A binder for the sulfate transporter/antisigma-factor antagonist STAS protein of Gammaproteobacteria faced a surface of mixed character. Helices bearing small and aliphatic side chains lay beside loops carrying a phenylalanine and two aspartates, with serines and further charged groups among them. Covering hydrocarbon is generally favorable, but covering a polar group strips it of water, at a cost unless a new partner is supplied.

Target sequence: MSNARLEQNDEGVICVSGTLGFDHVAALLLASEPFFAGQADLAFNLNSVEKTDSAGLALLVEWMAMAQRSGQGICFQEIPEQMLEIARVSGLDGILPIV

Starting minibinder, 84 residues: SKEEKAERNVWDLLVIFIRVLNKALGGGGEVERKIRKAETVEDLMEIFLALLEKFAEQYGEETARTVGRLIMKLVRTLAETAMQ

The two are predicted to dock like this:
Amino acid sequence: MSNARLEQNDEGVICVSGTLGFDHVAALLLASEPFFAGQADLAFNLNSVEKTDSAGLALLVEWMAMAQRSGQGICFQEIPEQMLEIARVSGLDGILPIV
Amino acid sequence: SKEEKAERNVWDLLVIFIRVLNKALGGGGEVERKIRKAETVEDLMEIFLALLEKFAEQYGEETARTVGRLIMKLVRTLAETAMQ
């Protein structure tokens, strides 16, 4: 089983790695909760995501909603092309804060 | 109209969710036939919820509930975007 992980680097960027799919997003959501308890703006980098599906996209939208509730800024870096294609088909590409 | 665009976005996204979840569960063409017969977003939601029940058997009820909540929130987000 490919693990999905969140690791904050020296610059404070939250690096997402592994598989973002239906079998991992619940664990990632739970693991992410501490980042939304603070006040710092959030950047999630997805360069190390190996596989993703539509559940991964739902997770990004939920993270956006969580940041809105907490008053934090949020952006997503280096979103996999597969995920961008799903976002475009569903109209989410105009909603997500992609950099 | 904005309502029609939002409804189509929800429809398209639900179809994607259903197909991906069905594939992950090792399902076959029965689900595809159900998608073709679906006439409303509610029809698609019923297909999705049935698959989540099967997903819960493999991955546990709590994981399935969390996934279901994520998808429902996303559906609401798309619908609400049309109401701006």
């Amino acid at each position: 089983m490919s693990n999905a992980r969140l690791e904050q680097n020296d610059e404070g960027v939250i690096c997402v790695s592994g598989t973002l799919g239906f079998d991992h997003v619940a664990a990632l959501l739970l693991a992410s909760e501490p980042f939304f308890a603070g006040q710092a703006d959030l950047a999630f980098n997805l360069n190390s995501v190996e596989k993703t599906d539509s559940a991964g996209l739902a997770l990004l939208v939920e993270w956006m909603a969580m940041a809105q509730r907490s008053g934090q800024g949020i952006c997503f870096q280096e979103i996999p092309e597969q995920m961008l294609e799903i976002a475009r088909v569903s109209g989410l590409d105009g909603i997500l804060p992609i950099v | 109209s904005k309502e029609e665009k939002a409804e189509r976005n929800v429809w398209d996204l639900l179809v994607i969710f259903i197909r991906v979840l069905n594939k992950a569960l090792g399902g076959g063409g029965e689900v595809e036939r159900k998608i073709r017969k679906a006439e409303t977003v509610e029809d698609l939601m019923e297909i999705f919820l049935a698959l989540l029940e099967k997903f819960a058997e493999q991955y546990g009820e709590e994981t399935a509930r969390t996934v279901g909540r994520l998808i429902m929130k996303l559906v609401r987000t798309l619908a609400e975007t049309a109401m701006q």

The binder's first and fourth helices supplied most of the starting interface, with help from the third. Each candidate was made from the best design so far, called the parent, and compared with it. All structures and binding effects here were computed and would need confirming by experiment.

## Candidate 1: T77I

The T77I variant was predicted to bind about as well as its parent. Threonine and isoleucine alike only grazed target V61 from the fourth helix, so the added hydrocarbon apparently found little to cover. Binder I71 gained contact with target F22, without evident benefit, and the starting design remained the parent.

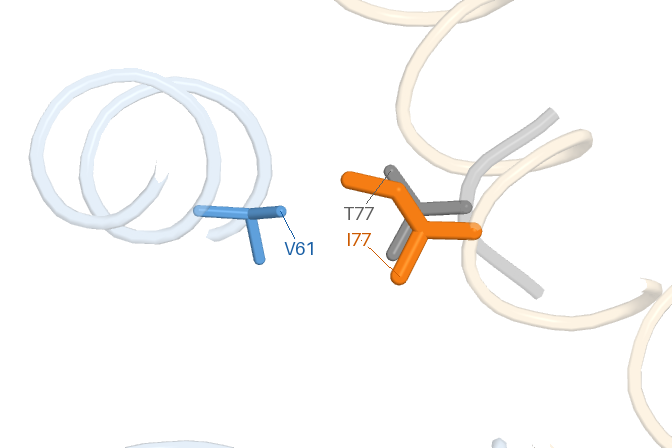
T77I beside target V61, with the old side chain gray, the new one orange and target residues blue. Only one of the repeated predictions is pictured each time, with dashes for its possible hydrogen bonds; the discussion ignores those that don't recur across predictions.

## Candidate 2: N9L and L74Q

N9L and L74Q together yielded a looser predicted binder and were dropped. Binder N9 had rested on target S90, and L74 on the nonpolar target residues A58, V61 and L92. The variant could not be placed reliably, so its contacts were unknown. A polar amide in that nonpolar patch was a plausible cause, although neither change was tested alone.

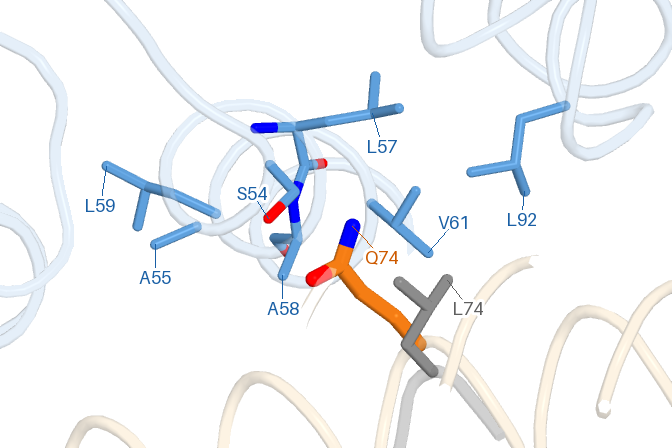
L74Q, laid onto the parent's pose, near target L57, A58, V61 and L92.

## Candidate 3: V20D

With V20D, the binder was expected to hold the target far more strongly. Valine, on the first helix, had lain against target F22 and D53. Aspartate kept both contacts and added hydrogen bonds to the backbone and side chain of target S54, which probably outweighed repulsion from the nearby D53 carboxylate. Binder F48 and I71 also met target F22, and binder F55 reached target D23. This candidate became the parent.

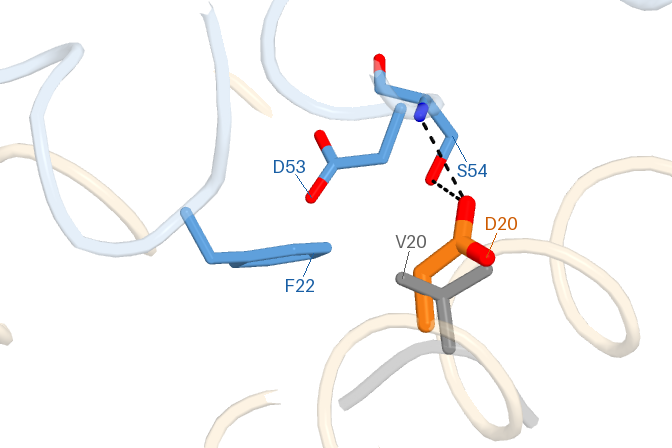
V20D among target F22, D53 and S54.

## Candidate 4: N9D

N9D gave a binder computed to be on par with the parent, and was not kept. Asparagine and aspartate, similar in shape, both rested on target S90 from the first helix. The contact seemed indifferent to the added charge.

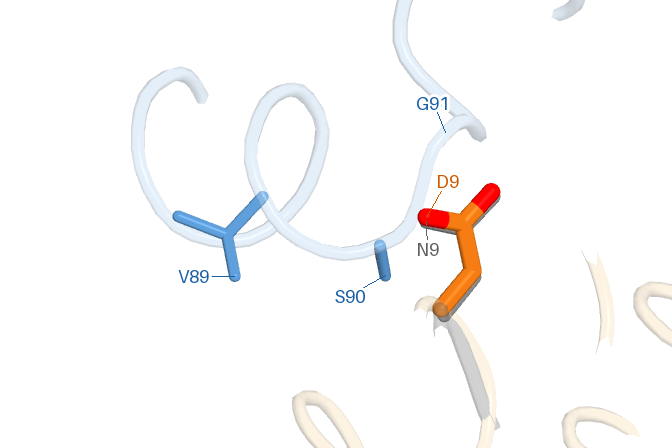
N9D near target V89, S90 and G91.

## Candidate 5: D12E

Predicted binding was preserved under D12E, and the parent stood. Either acid only brushed target V89 from the first helix, so glutamate's extra methylene appeared to bring no new partner within reach.

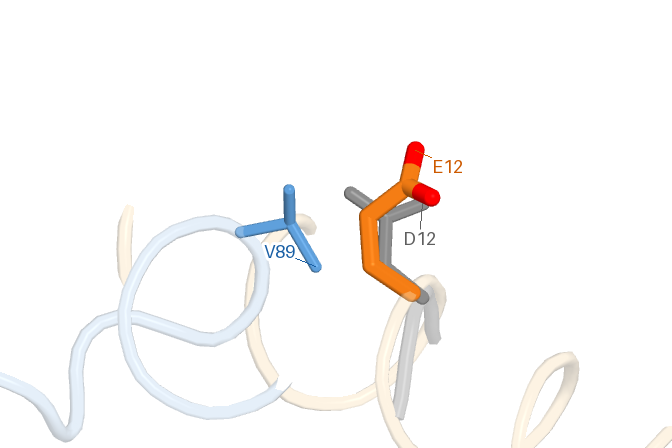
D12E beside target V89.

## Candidate 6: L21F

Against the parent, the L21F variant was modelled as the weaker binder and was set aside. Both first-helix side chains pressed on target F22, but with phenylalanine, binder F48 lost its contact with that ring. The larger, flatter group may have fitted this space less well than leucine.

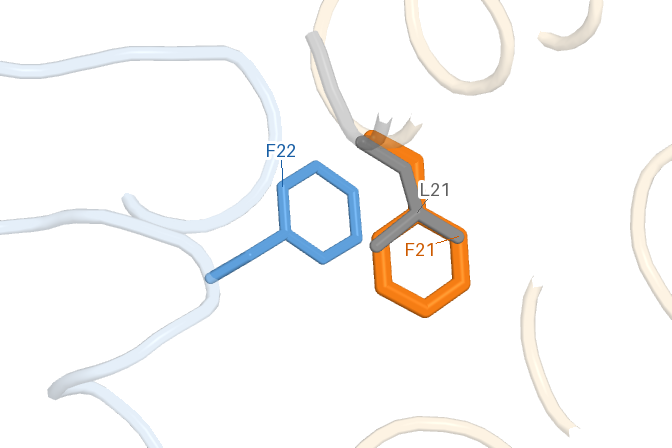
L21F beside target F22.

## Candidate 7: A24F

A24F yielded a predicted equal of the parent and was not retained. Alanine had scarcely reached target F22 from the first helix, whereas phenylalanine covered both F22 and D23, and binder D20 no longer lay close to the charge of target D53. Losses may have offset these gains, as binder F48 left target F22 and binder F55 left target D23.

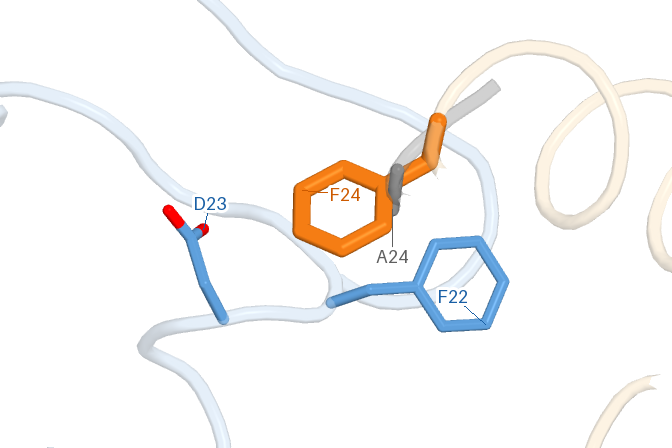
A24F near target F22 and D23.

## Candidate 8: F17S and D20M

Carrying F17S and D20M, the binder was expected to bind about as strongly as before. Methionine gave up the aspartate's hydrogen bonds to target S54 and lay against target D53 and I86. Serine replaced the phenylalanine's packing on target F22 and S54 with its own hydrogen bond to S54. That bond and the new nonpolar contact may have compensated for what was lost. The parent was unchanged.

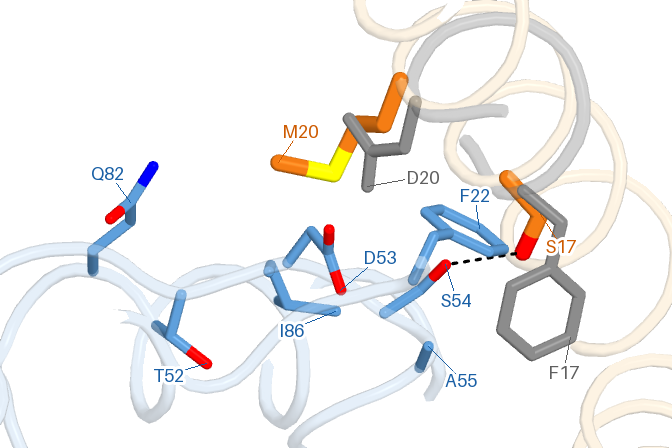
D20M and F17S amid target F22, D53, S54 and I86.

## Candidate 9: L21K and V67D

L21K with V67D made a far poorer binder in the predictions, and both were discarded. Leucine and valine had flanked target F22 from the first and fourth helices, but their charged replacements hardly reached it. Binder D20 also lost its packing against target D53. Dismantling the ring's nonpolar surroundings probably explained the decline, though the share of each change was unresolved.

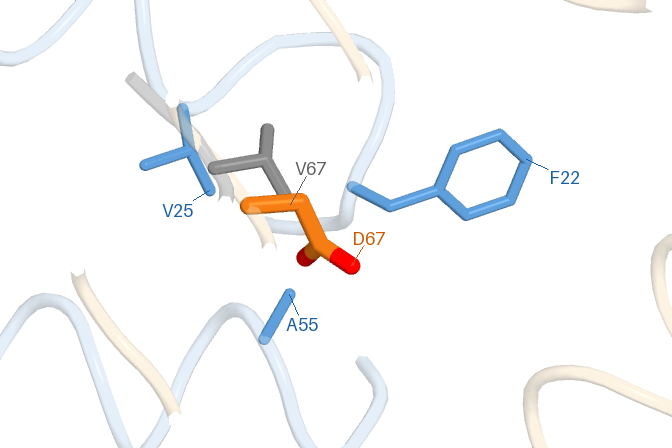
V67D near target F22, V25 and A55.

## Candidate 10: L21A

Computed binding was impaired by L21A, so leucine stayed. Alanine still met target F22, but offered less surface, and binder F55 parted from target D23. Taken with L21F, this suggested that position 21 needed a nonpolar side chain of intermediate size.

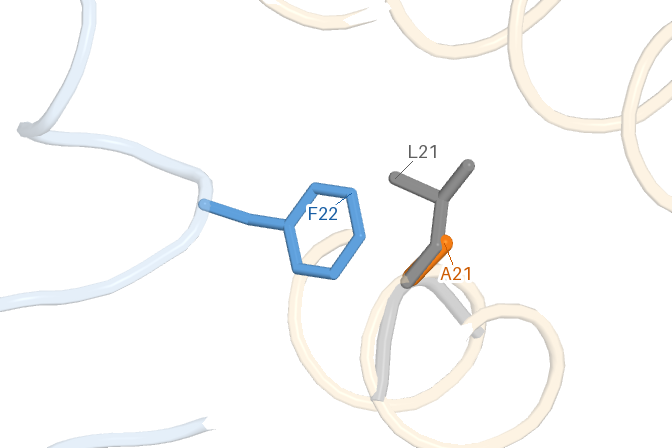
L21A beside target F22.

## Candidate 11: Y59N and L70W

The variant with Y59N and L70W was predicted to be much weaker than the parent and was dropped. On the third helix, asparagine nearly lost the tyrosine's contact with target D23. On the fourth, tryptophan kept the leucine's contacts with target V25 and E62 and added target L29, A58 and L59, while binder K73 stopped packing against target E62. Either the bulky indole or the missing tyrosine could have been responsible.

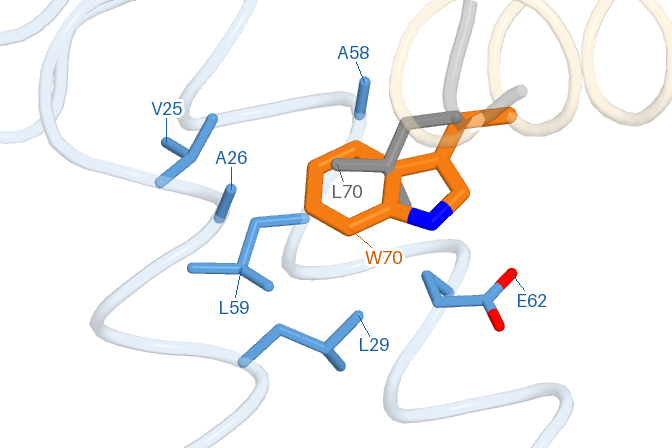
L70W among target V25, L29, A58, L59 and E62.

## Candidate 12: F55Y

F55Y produced a binder modelled as equivalent to the parent, which remained in place. Phenylalanine had touched target F22 and D23 from the third helix. Tyrosine kept the F22 contact and hydrogen-bonded to its backbone, while binder Y59 bonded to target D23. These bonds may only have repaid the cost of displacing water and losing some packing.

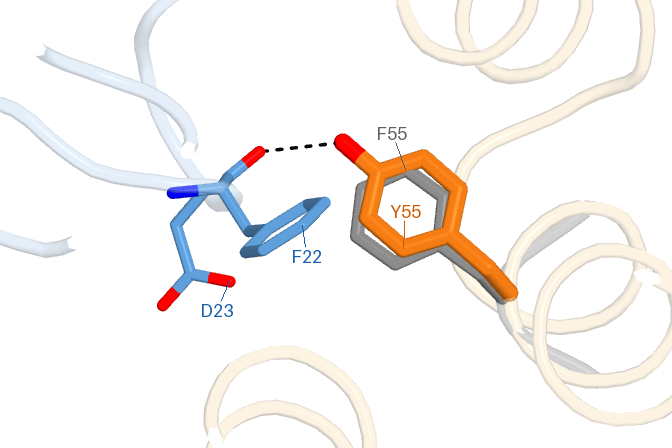
F55Y near target F22 and D23.

## Candidate 13: I16L and V67F

With I16L and V67F, the binder was expected to bind far less strongly, and neither change was kept. Isoleucine had rested on target I86 and V89, whereas leucine merely skimmed target S54 and I86. Phenylalanine at 67 retained target F22 and added A55, but binder F48, F55 and T66 lost contacts with target F22, D23 and A26, respectively. Both changes conserved nonpolar character, which pointed to shape as the difficulty at one or both sites.

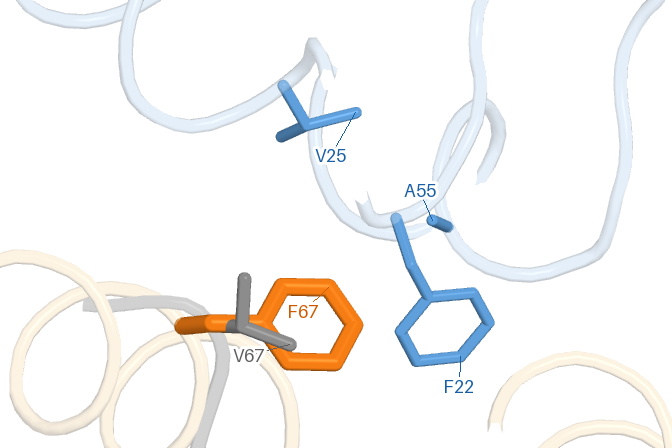
V67F near target F22, V25 and A55.

## Candidate 14: L78T

L78T gave a better predicted binder, which became the parent, carrying V20D with it. Leucine had lain on target L92, while the smaller threonine met target S90. Along the same fourth helix, binder T81 took up L92 and binder T77 settled on target V61. The shorter side chain may have let this stretch of helix seat more closely.

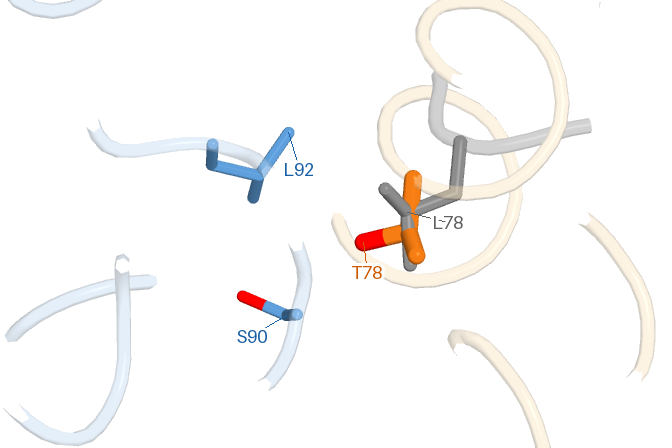
L78T near target S90 and L92.

## Candidate 15: F48E and V67Y

Modelled binding was maintained under F48E and V67Y, and the pair was not adopted. Glutamate, on the third helix, gave up the phenylalanine's contact with target F22 and found no lasting partner. Tyrosine extended the valine's F22 contact to target V25 and A26, hydrogen-bonding to the backbone of all three. A gain may have balanced a loss, or both changes may have mattered little.

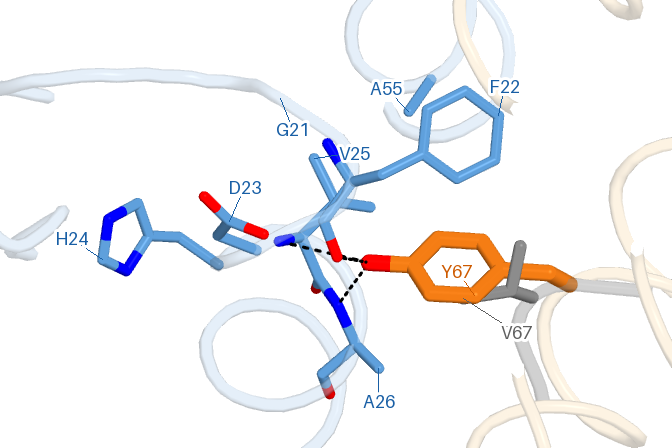
V67Y among target F22, V25 and A26.

## Candidate 16: D20R and Y59H

Relative to the parent, the variant with D20R and Y59H was computed to be far weaker, and it was discarded. Arginine touched target D53 but formed no salt bridge, and it lost the aspartate's contact with target F22 and bonds to S54. Histidine, like tyrosine, rested on target D23. The lost bonds were thus the likelier cause, although Y59H could have contributed.

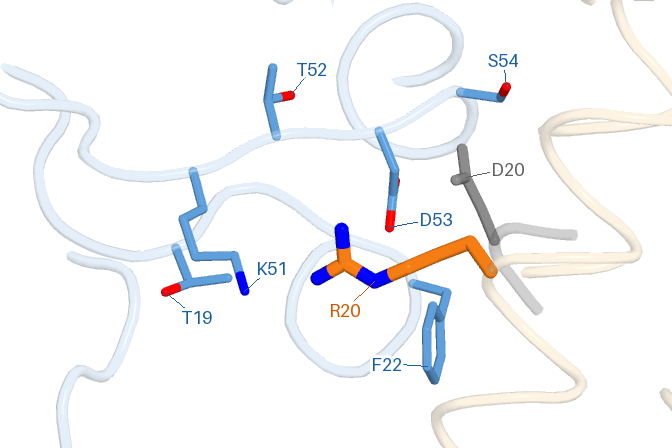
D20R near target F22, D53 and S54.

## Candidate 17: K73R

K73R yielded a binder of about the same predicted affinity, so lysine stayed. Lysine had leaned on target E62 from the fourth helix. Arginine added a salt bridge to it and reached target V61 and A65, but likewise lay near the positive charge of target R69. The contacts did not explain why no gain followed.

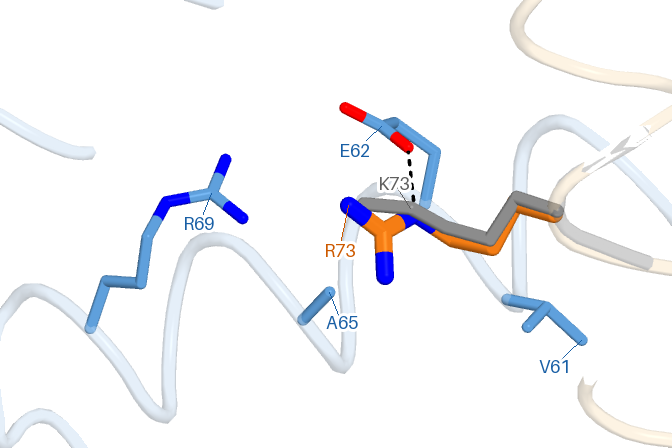
K73R among target V61, E62, A65 and R69.

## Candidate 18: F17V and A24V

Given F17V and A24V, the binder was expected to bind more strongly, and both were carried forward. Valine at 17 only grazed target F22 and S54, where phenylalanine had pressed on S54. Valine at 24 covered target F22 and D23, where alanine had scarcely reached F22. Binder K73 gained target V61, while binder L74 lost target V61 and L92. Redistributing bulk along the first helix may have improved the fit, but neither change could be credited alone.

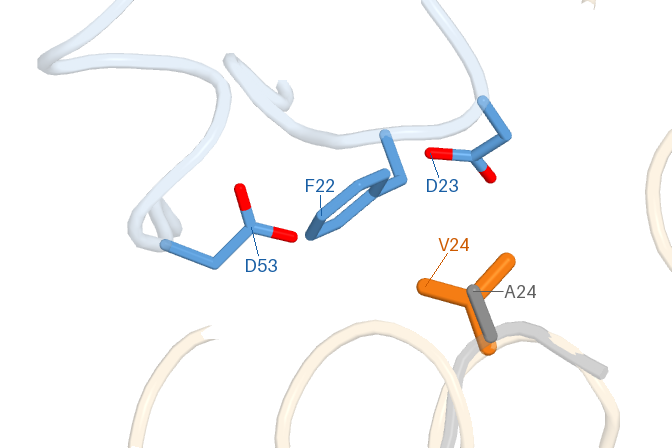
A24V near target F22, D23 and D53.

## Candidate 19: V17I

V17I left the binder level with its parent in the predictions and was not kept. Isoleucine, like valine, made only glancing contact with target F22 and S54, so its extra carbon apparently buried little.

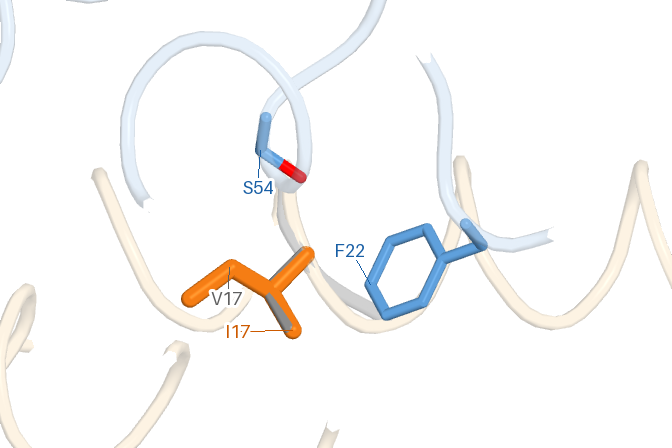
V17I near target F22 and S54.

## The resulting design and the site's preferences

Candidate 18 ranked best overall. It carried F17V, V20D, A24V and L78T, had a confidently modelled interface, and was predicted to bind far better than the starting design.

Final sequence: SKEEKAERNVWDLLVIVIRDLNKVLGGGGEVERKIRKAETVEDLMEIFLALLEKFAEQYGEETARTVGRLIMKLVRTTAETAMQ

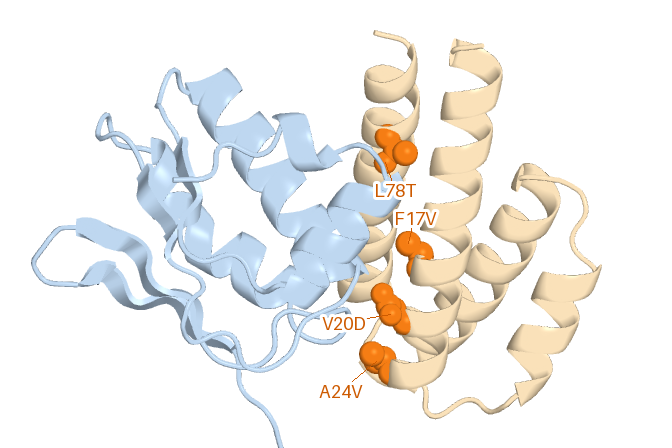
The final complex, with the target pale blue, the binder pale orange and the side chains changed by F17V, V20D, A24V and L78T as orange spheres.

The predictions favored a hydrogen-bonding partner for target S54, supplied by aspartate at binder position 20 despite the neighboring target D53. Serine at 17 with methionine at 20 was a comparable alternative. They also favored a nonpolar enclosure for target F22, built from binder L21, V24, F55, V67 and I71, with leucine preferred at 21 and valines favored as a pair at 17 and 24. Against the target's helices, binder I16, L70 and L74 supplied aliphatic packing, binder R69 and K73 paired with target E62, and threonine was preferred to leucine at 78.

The predictions disfavored phenylalanine or alanine at binder position 21. Paired changes, which were harder to attribute, also warned against charges at 21 and 67, arginine at 20, glutamine at 74, leucine at 16 with phenylalanine at 67, and asparagine at 59 with tryptophan at 70. Large aromatic replacements often added contacts, yet no candidate carrying one was predicted to surpass its parent.